# Fitting a nanobody to a protein adenylyltransferase

The target is a protein adenylyltransferase from Euryarchaeota, or possibly one domain of it.

Target sequence: MVDPKKNEEIGTYLHKLHEMLPDLKKRYPVSYMGIFGSVVRGEQTSSSDLDILVEFNGTITLLGYARLEEELSQAFGVRVDLVSKNALKPRIGRHILAEVVEA

The binder begins as this 123-residue nanobody: EVQLVESGGGVVQPGGSLRLSCAASGFLSQFSKLYWYRQAAGIERELIASINKYLAELYVDSVKGRFTISRDNSENTMYLQMNSLRAEDTGLYYCTARRKGRPINSPGGGDYWGQGTLVTVSS

Structure prediction before any mutation:
């Protein structure tokens, strides 16, 4: 059963991320971003992170990764947990991939 | 009022190992991401490793394959296992943490820091 208010929230986040992607791809080696976690499941609270899955098509430093995560947090006004697909262990990765919604 | 306390630093010969601990006064589950930084004399503080709530680990190239970050929510403790230590790993090691879900500009929304633990690798 879908809560209409929470359904609108994920749509807003996806839209905003989609609009940001062209500029992000110019400045970071991003090939993919999607939203997953509590927001996708309609379970988010005021204390929930916005979970974003990322895949890179080039080299990024740990500092660059941290800067990208902070930039996203600033843009969305909430804490973003930026999760690299390649850093996930297989079992957890399969669960996330089953629910992620591409921006 | 979250406090982070590092421990496990000391003096070790090149090639040796140390395990650093970062104990939190509250539950680690309140943090979306945990980090280790280090600072050598005369050098800017360097972010070296991170681990998130999904246990995804990220490292700078200079420590990849030698250092392992981990977290144990049941003990409210983060760890840094340091193997194959080199003289250039000498420095003060800090843990930091980022709280879940808080607006970036809210009170208590910044990172929390420990006091640091000294690691000396001497030949």
């Amino acid at each position: 059963m879908v809560d209409p208010k929470k359904n609108e929230e994920i749509g807003t986040y996806l839209h905003k991320l989609h609009e940001m992607l062209p500029d992000l791809k110019k400045r970071y080696p991003v090939s993919y971003m999607g939203i997953f976690g509590s927001v996708v499941r309609g379970e988010q609270t005021s204390s929930s992170d916005l979970d974003i899955l990322v895949e890179f098509n080039g080299t990024i430093t740990l500092l660059g990764y941290a800067r990208l995560e902070e930039e996203l947090s600033q843009a969305f006004g909430v804490r973003v947990d930026l999760v690299s697909k390649n850093a996930l262990k297989p079992r957890i990765g399969r669960h996330i991939l089953a629910e992620v919604v591409e921006a | 009022e979250v406090q982070l306390v590092e421990s496990g630093g000391g003096v070790v010969q090149p090639g040796g190992s140390l395990r650093l601990s970062c104990a939190a006064s509250g539950f680690l589950s309140q943090f979306s991401k945990l980090y280790w930084y280090r600072q050598a004399a005369g050098i800017e503080r360097e972010l070296i490793a991170s681990i998130n709530k999904y246990l995804a680990e990220l490292y700078v190239d200079s420590v990849k394959g030698r250092f392992t970050i981990s977290r144990d929510n049941s003990e409210n403790t983060m760890y840094l296992q340091m193997n194959s230590l080199r003289a250039e790993d000498t420095g003060l090691y800090y843990c930091t943490a980022r709280r879940k879900g808080r607006p970036i500009n809210s009170p208590g929304g910044g990172d929390y820091w420990g006091q640091g633990t000294l690691v000396t690798v001497s030949s």

The site on the target spans strands, helices and loops. It includes acidic residues (Asp49, Asp51, Glu69, Glu70 and Asp81), the basic Arg79, and hydrophobic surfaces around Leu62 and Tyr65 and around Val83, Ile92 and Ile96. All structures and binding effects here are computed, not measured in a laboratory. Each mutant is made from, and compared with, the best design so far, called the working design.

## CDR2, CDR3 and the acidic surface

Binder Lys53, in CDR2, forms salt bridges with target Asp49 and Asp51. What does K53F do to binding?

Prediction: It leaves binding about the same, so the working design keeps lysine. Phe53 only brushes target Asp81. Several polar contacts disappear elsewhere, while binder Asp111 gains a salt bridge to target Arg79, which may partly compensate.

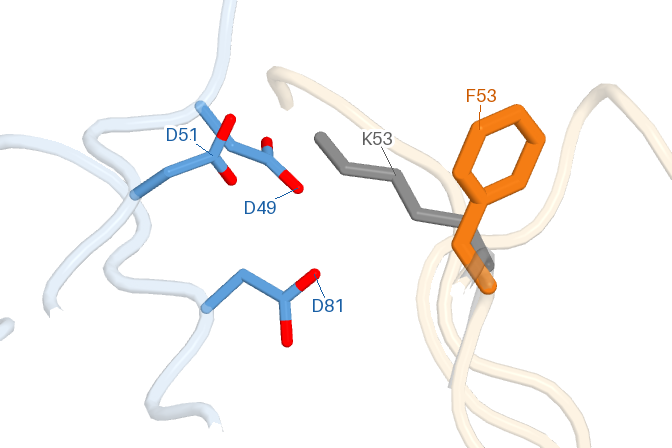
K53F beside target Asp49, Asp51 and Asp81, with the old side chain gray, the new one orange and target residues blue. The close-ups each come from a single predicted structure, whose polar contacts are dashed; a bond that most other predictions lack is treated as absent in the text.

Binder Asn52 lightly touches the target strand from Asp81 to Val83, while Arg99 and Arg102 in CDR3 graze target Arg79. Would N52F, R99Q and R102Y together be a gain or a loss?

Prediction: A large loss. The mutant has no reliable placement on the target, and the three mutations cannot be judged separately.

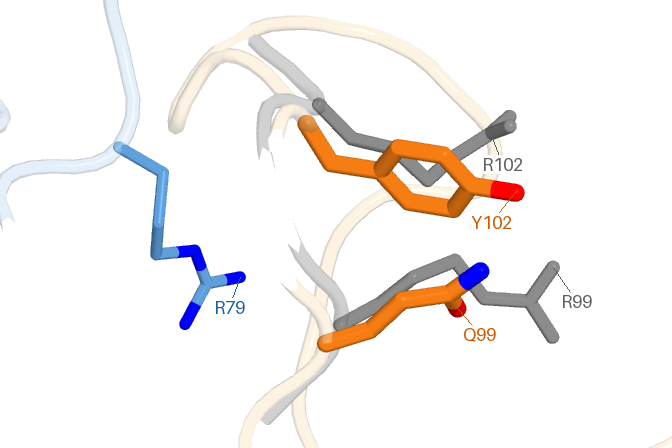
R102Y and R99Q near target Arg79.

In CDR2, Leu58 rests against target Leu62 and Tyr65, and Tyr59 just reaches that same leucine. Binder Arg102 skims target Arg79. Does a mutant with L58Y, Y59H and R102E show enhanced affinity?

Prediction: No, greatly diminished. No convincing complex emerges. A bulkier residue at 58 might disturb the hydrophobic fit, but either of the other mutations could also be responsible.

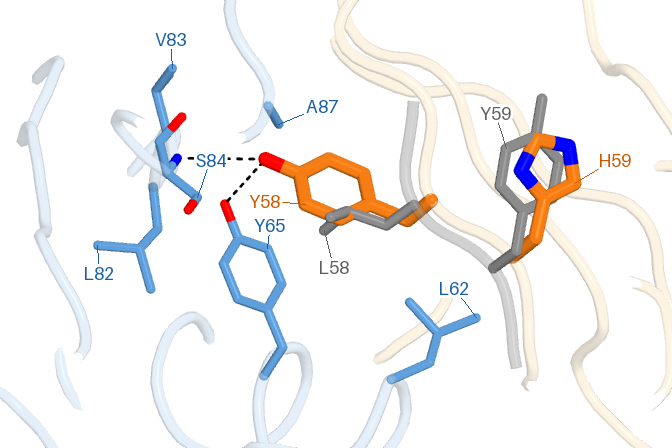
L58Y and Y59H with target residues including Leu62, Tyr65 and Ala87.

Return to binder Asn52 beside the target strand, Lys53 paired with the target's aspartates, and Arg99 grazing target Arg79. What is your call on N52Q, K53R and R99K together: keep, cut or indifferent?

Prediction: Cut; binding worsens sharply. Each mutation preserves charge or polarity, yet the binder's position becomes uncertain. Side-chain size and shape probably matter somewhere in this trio.

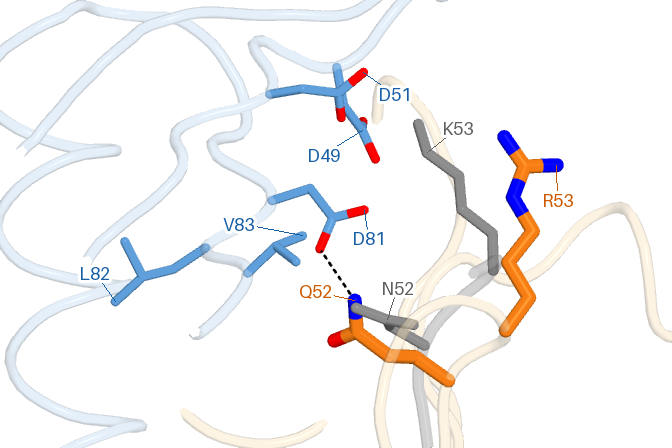
K53R and N52Q near target Asp49, Asp51 and Asp81 to Val83.

Binder Tyr54 nestles against target Phe36, Val83, Ile92 and Ile96, and both touches and hydrogen-bonds to target Asp51. What does Y54S do to binding?

Prediction: It severely impairs binding, leaving no dependable pose. Serine retains a hydroxyl but lacks the ring, so it probably can neither cover the hydrophobic patch nor reach the aspartate.

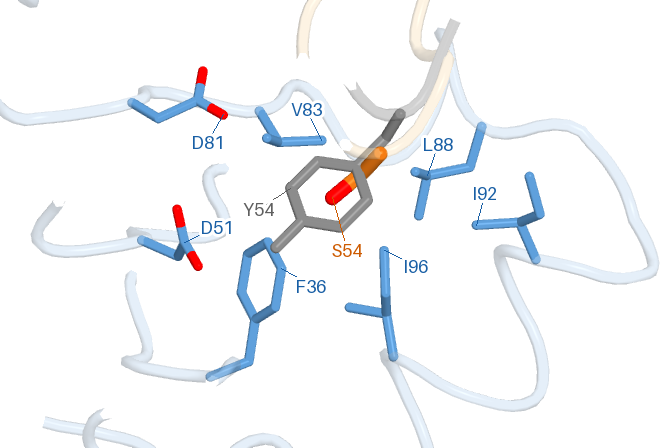
Y54S among target residues including Phe36, Asp51, Val83, Ile92 and Ile96.

## CDR3 around target Arg79

Binder Arg98 forms salt bridges with target Glu69 and Glu70 but lies against the like-charged target Arg79. Binder Lys100 leans on target Asp49, to which the Gly101 backbone makes a hydrogen bond. Would R98E, K100L and G101Q be a gain or a loss?

Prediction: A loss. Glu98 now pairs with Arg79 and Gln101 meets target Ser47, but Leu100 hardly reaches Asp49. Position 98's old salt bridges and position 101's hydrogen bond are gone. Relieving one repulsion may not repay those losses, though no mutation is isolated here.

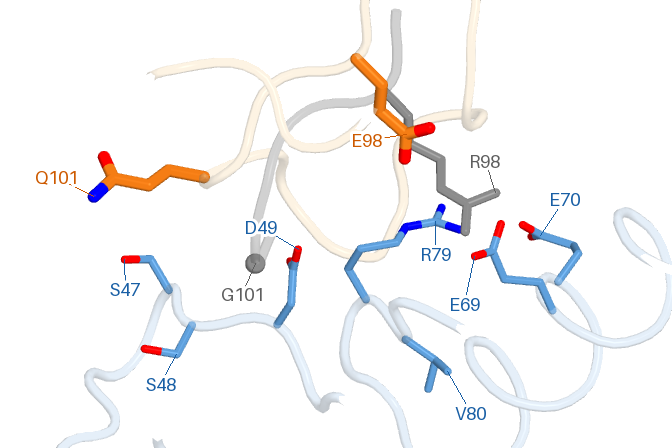
R98E and G101Q with target residues including Ser47, Asp49, Glu69, Glu70 and Arg79.

Farther along CDR3, Ser106 has no steady contact with the target. Does the S106P mutant show enhanced affinity over the working design?

Prediction: No, comparable, and serine stays. Pro106 grazes target Glu70, binder Pro107 settles against target Arg67 and Glu70, and binder Gly101 gains a backbone hydrogen bond to target Ser47. Binder Arg98 loses its bridge to Glu70, perhaps cancelling these gains.

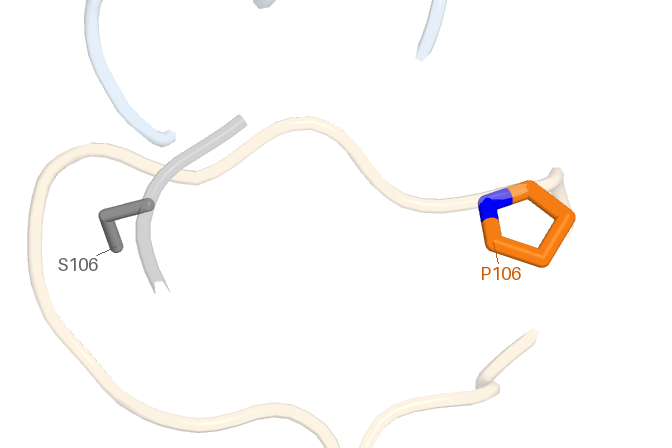
S106P, with the old binder laid onto the new pose.

Binder Gly110 makes only glancing contact with target Arg79. Is G110E a keep, a cut or indifferent?

Prediction: Indifferent; binding is flat, and the mutation is not adopted. Glu110 finds no lasting partner on the target. Placing an acid near an arginine does not guarantee a salt bridge.

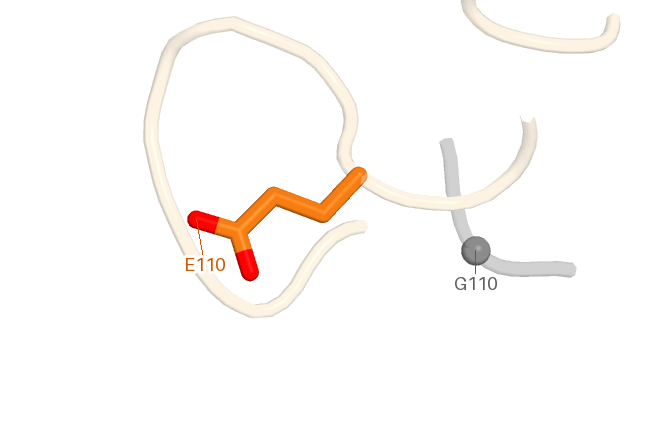
G110E, with the earlier binder superimposed on the new pose.

## CDR2 beside target Tyr65

Binder Asn52, as we have seen, sits lightly against target Asp81, Leu82 and Val83. What does N52R alone do to binding?

Prediction: It impairs binding greatly, and the complex cannot be modelled with confidence. Although a positive charge seems suited to Asp81, there may be too little room for a long side chain. That would also fit the mutants containing phenylalanine or glutamine here.

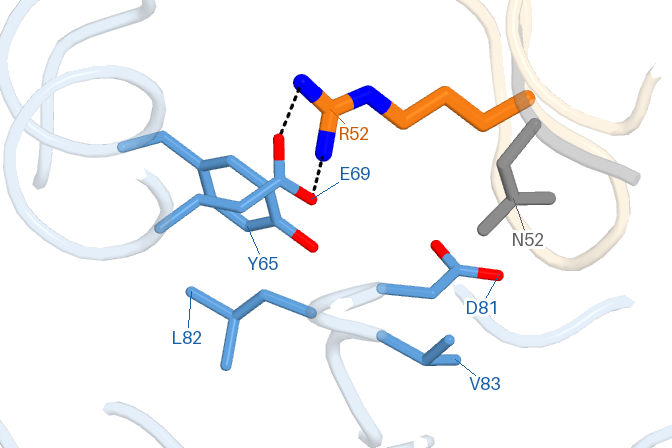
N52R near target Tyr65, Glu69 and Asp81 to Val83.

Binder Leu58 lies against target Leu62 and Tyr65. Would L58F be a gain or a loss?

Prediction: A loss, with no trustworthy pose to inspect. Phenylalanine is hydrophobic too, so shape is the likely issue. A flat ring may fit less well than branched leucine, consistent with the earlier mutant containing L58Y.

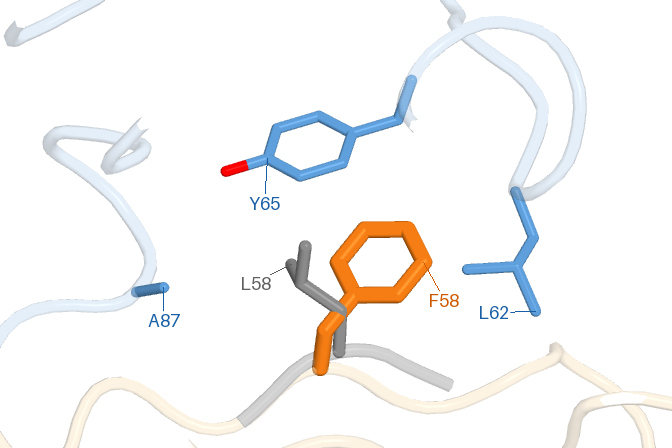
L58F beside target Leu62, Tyr65 and Ala87.

The small binder residue Ala56 touches target Ala87. Does the A56H mutant show enhanced affinity?

Prediction: Yes, enhanced, and A56H enters the working design. His56 keeps the Ala87 contact and reaches target Tyr65, plausibly burying more surface. Elsewhere, binder Asp111 gains a salt bridge to target Arg79, while binder Lys33 loses its bonds to target Asp81 and Leu82, and binder Lys53 its bridge to target Asp49.

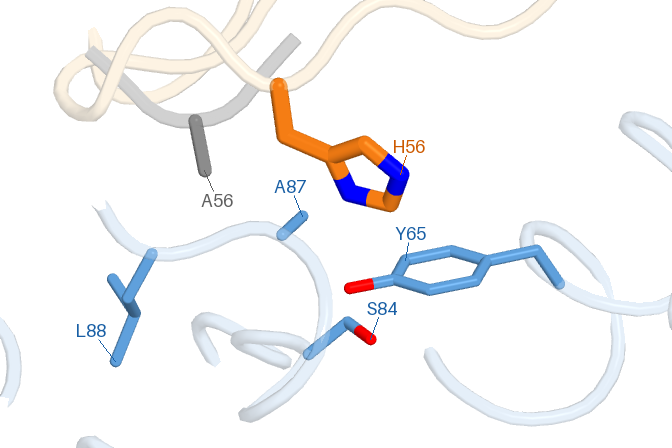
A56H with target Tyr65, Ser84, Ala87 and Leu88.

## The target's aspartates and the CDR3 loop

In this working design, Lys53 pairs with target Asp81, the Arg99 backbone hydrogen-bonds to target Arg79, and Lys100 rests on target Asp49. What is your call on K53R, R99W and K100R: keep, cut or indifferent?

Prediction: Keep; binding improves, and all three are carried forward. Arg53 bridges both target Asp51 and Asp81, whereas Trp99 and Arg100 make only faint contacts. The double bridge is a plausible contributor, but this mutant alone cannot assign credit.

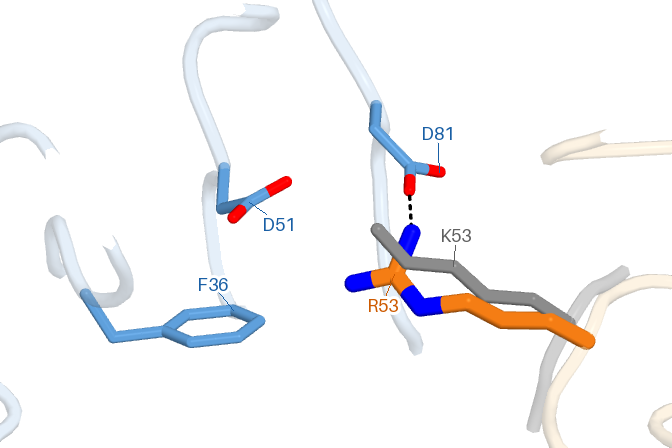
K53R beside target Phe36, Asp51 and Asp81.

Binder Arg102 now brushes target Ser47, Asp49 and Arg79. What does R102G do to binding?

Prediction: It enhances binding, and joins the working design. Gly102 itself scarcely touches the target, but its neighbor Pro103 gains a backbone hydrogen bond to Arg79. Removing a bulky positive side chain may let the loop settle against that arginine.

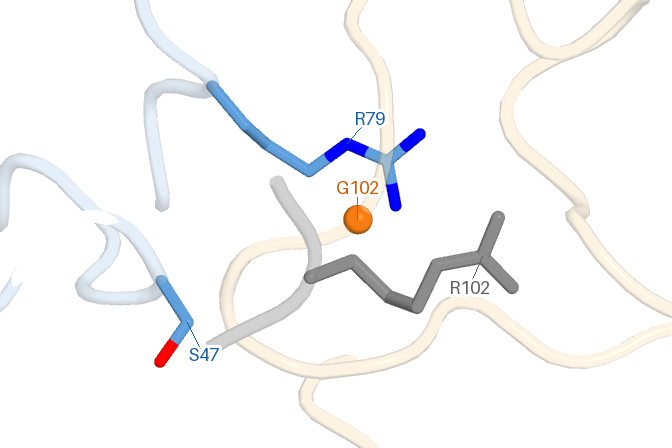
R102G near target Ser47 and Arg79.

Binder Arg53 holds salt bridges to target Asp51 and Asp81. Would R53K be a gain or a loss?

Prediction: A loss, so arginine stays. Lysine retains only the Asp81 bridge. This reversal isolates position 53 and suggests that, in this setting, arginine's broad guanidinium group spans the two carboxylates better than lysine's single amine.

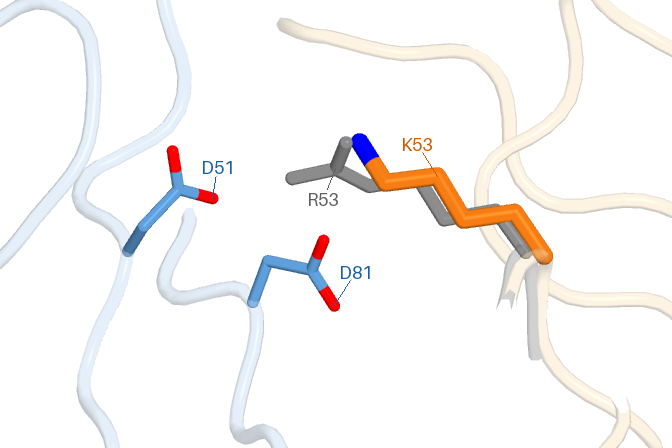
R53K with target Asp51 and Asp81.

Binder Pro107 has no persistent target contact in the working design. Does the P107R mutant show enhanced affinity?

Prediction: No, comparable, and proline remains. Arg107 finds no steady partner either, so its charge probably contributes little to the interface.

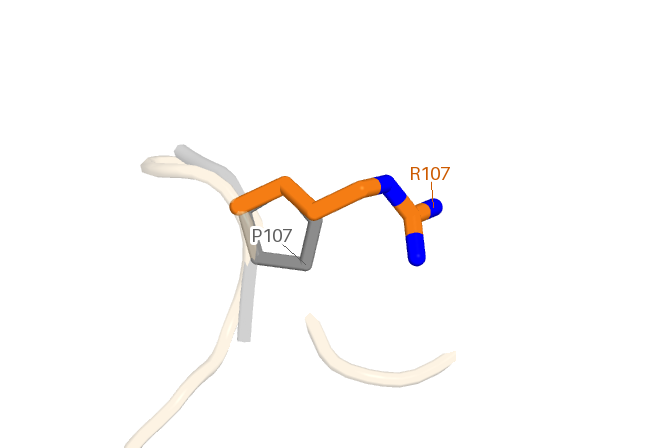
P107R in the binder.

## The target strand and its flanks

Binder Ser29, in CDR1, and Asn52 currently make no steady target contact. Binder Arg98 pairs with target Glu69, lies against target Arg79 and hydrogen-bonds to the backbone of target Val80. Are S29E, N52R and R98W together a keep, a cut or indifferent?

Prediction: Cut; binding worsens greatly. Glu29 finds no partner, and Trp98 keeps only the packing against Arg79. Arg52 touches target Tyr65, bridges target Glu69 and Asp81, and hydrogen-bonds to the target's Leu82 backbone. Losing Arg98's polar bonds, crowding at 52, or both may outweigh these additions.

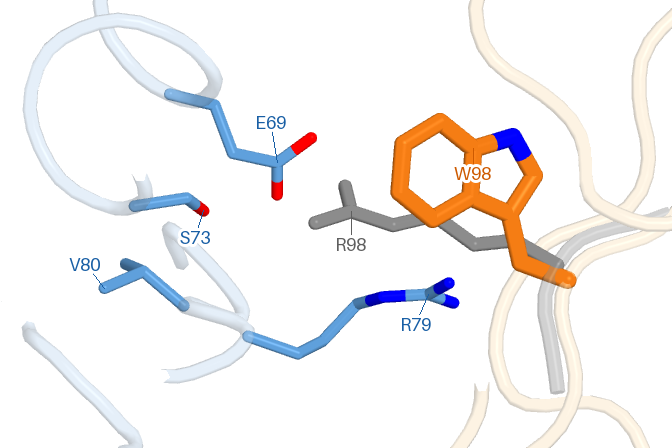
R98W with target Glu69, Ser73, Arg79 and Val80.

Binder Asn52 still lacks a steady partner in the working design. What does N52R do by itself in this setting?

Prediction: It again impairs binding severely. Arg52 makes the same attractive contacts as in the triple mutant, but the pose shifts. Although binder Lys33 gains contacts, binder Leu47, Tyr54 and His56 part from target Leu63, Leu88 and Ala87, respectively. Accommodating the arginine appears to cost packing across the interface.

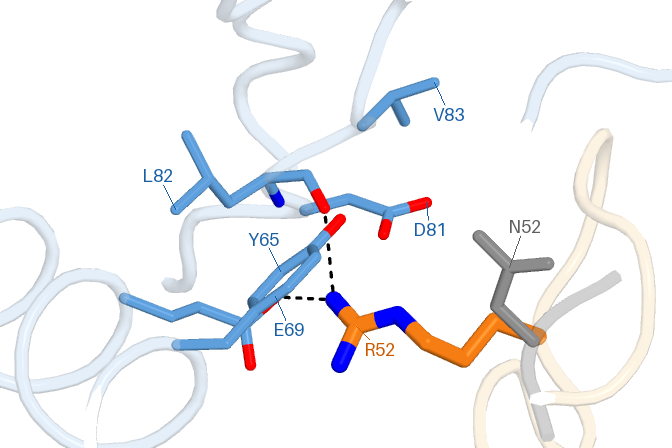
N52R beside target Tyr65, Glu69, Asp81, Leu82 and Val83.

Binder Pro103 hydrogen-bonds through its backbone to target Arg79. Would P103S be a gain or a loss?

Prediction: Neither one, so proline is retained. Serine makes the same backbone bond, which probably explains why the exchange matters so little.

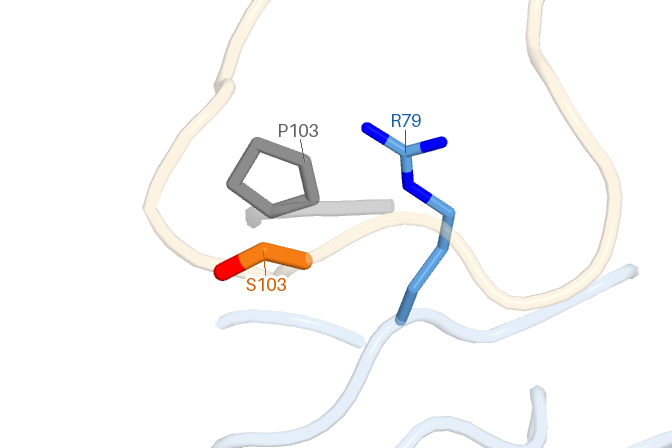
P103S beside target Arg79.

Binder Gly102 only skims target Asp49 and Arg79. Does the G102W mutant show enhanced affinity?

Prediction: No, diminished, and glycine stays. For all its size, Trp102 merely grazes target Ser47 and Arg79. The contacts do not explain the loss, but glycine's advantage over both arginine and tryptophan suggests a need for smallness or backbone flexibility.

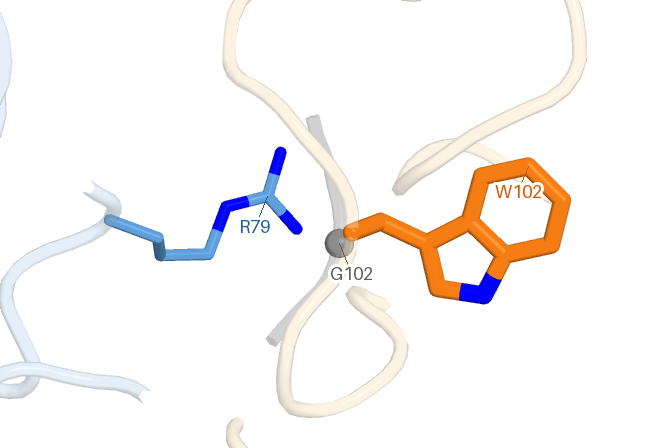
G102W near target Arg79.

## The whole interface

The best design overall carries K53R, A56H, R99W, K100R and R102G. It is predicted to bind far better than the starting nanobody, and its interface is modelled with confidence.

Final sequence: EVQLVESGGGVVQPGGSLRLSCAASGFLSQFSKLYWYRQAAGIERELIASINRYLHELYVDSVKGRFTISRDNSENTMYLQMNSLRAEDTGLYYCTARWRGGPINSPGGGDYWGQGTLVTVSS

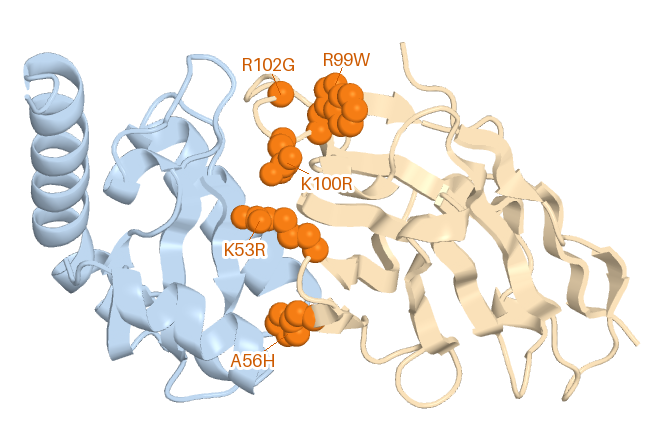
The final complex, with the target pale blue, the binder pale orange and side chains that differ from the start as orange spheres.

What, then, does this target want from a binder? In CDR2, the predictions favor tyrosine at 54 against target Val83, Leu88, Ile92 and Ile96, and arginine at 53 to span target Asp51 and Asp81. They prefer histidine to alanine at 56, beside target Ala87, and leucine to an aromatic ring at 58, against target Leu62 and Tyr65. The binder's framework Leu47 extends that hydrophobic contact.

In the favored model, binder Lys33 and Arg98 offer positive charges to target Glu69. CDR3 surrounds target Arg79 with a salt bridge from Asp111 and hydrogen bonds from Ser106 and the backbones of residues 99 and 103, while the binder's Gly101 backbone holds target Ser47 and Asp49. Glycine is preferred at binder position 102. The separate value of the Trp99 and Arg100 side chains is untested, and the mutations tried at 103, 106, 107 and 110 change predicted binding little.

The predictions argue against removing the binder's Tyr54 ring, adding bulk at 58 or 102, and enlarging Asn52, even when the larger residue makes new salt bridges.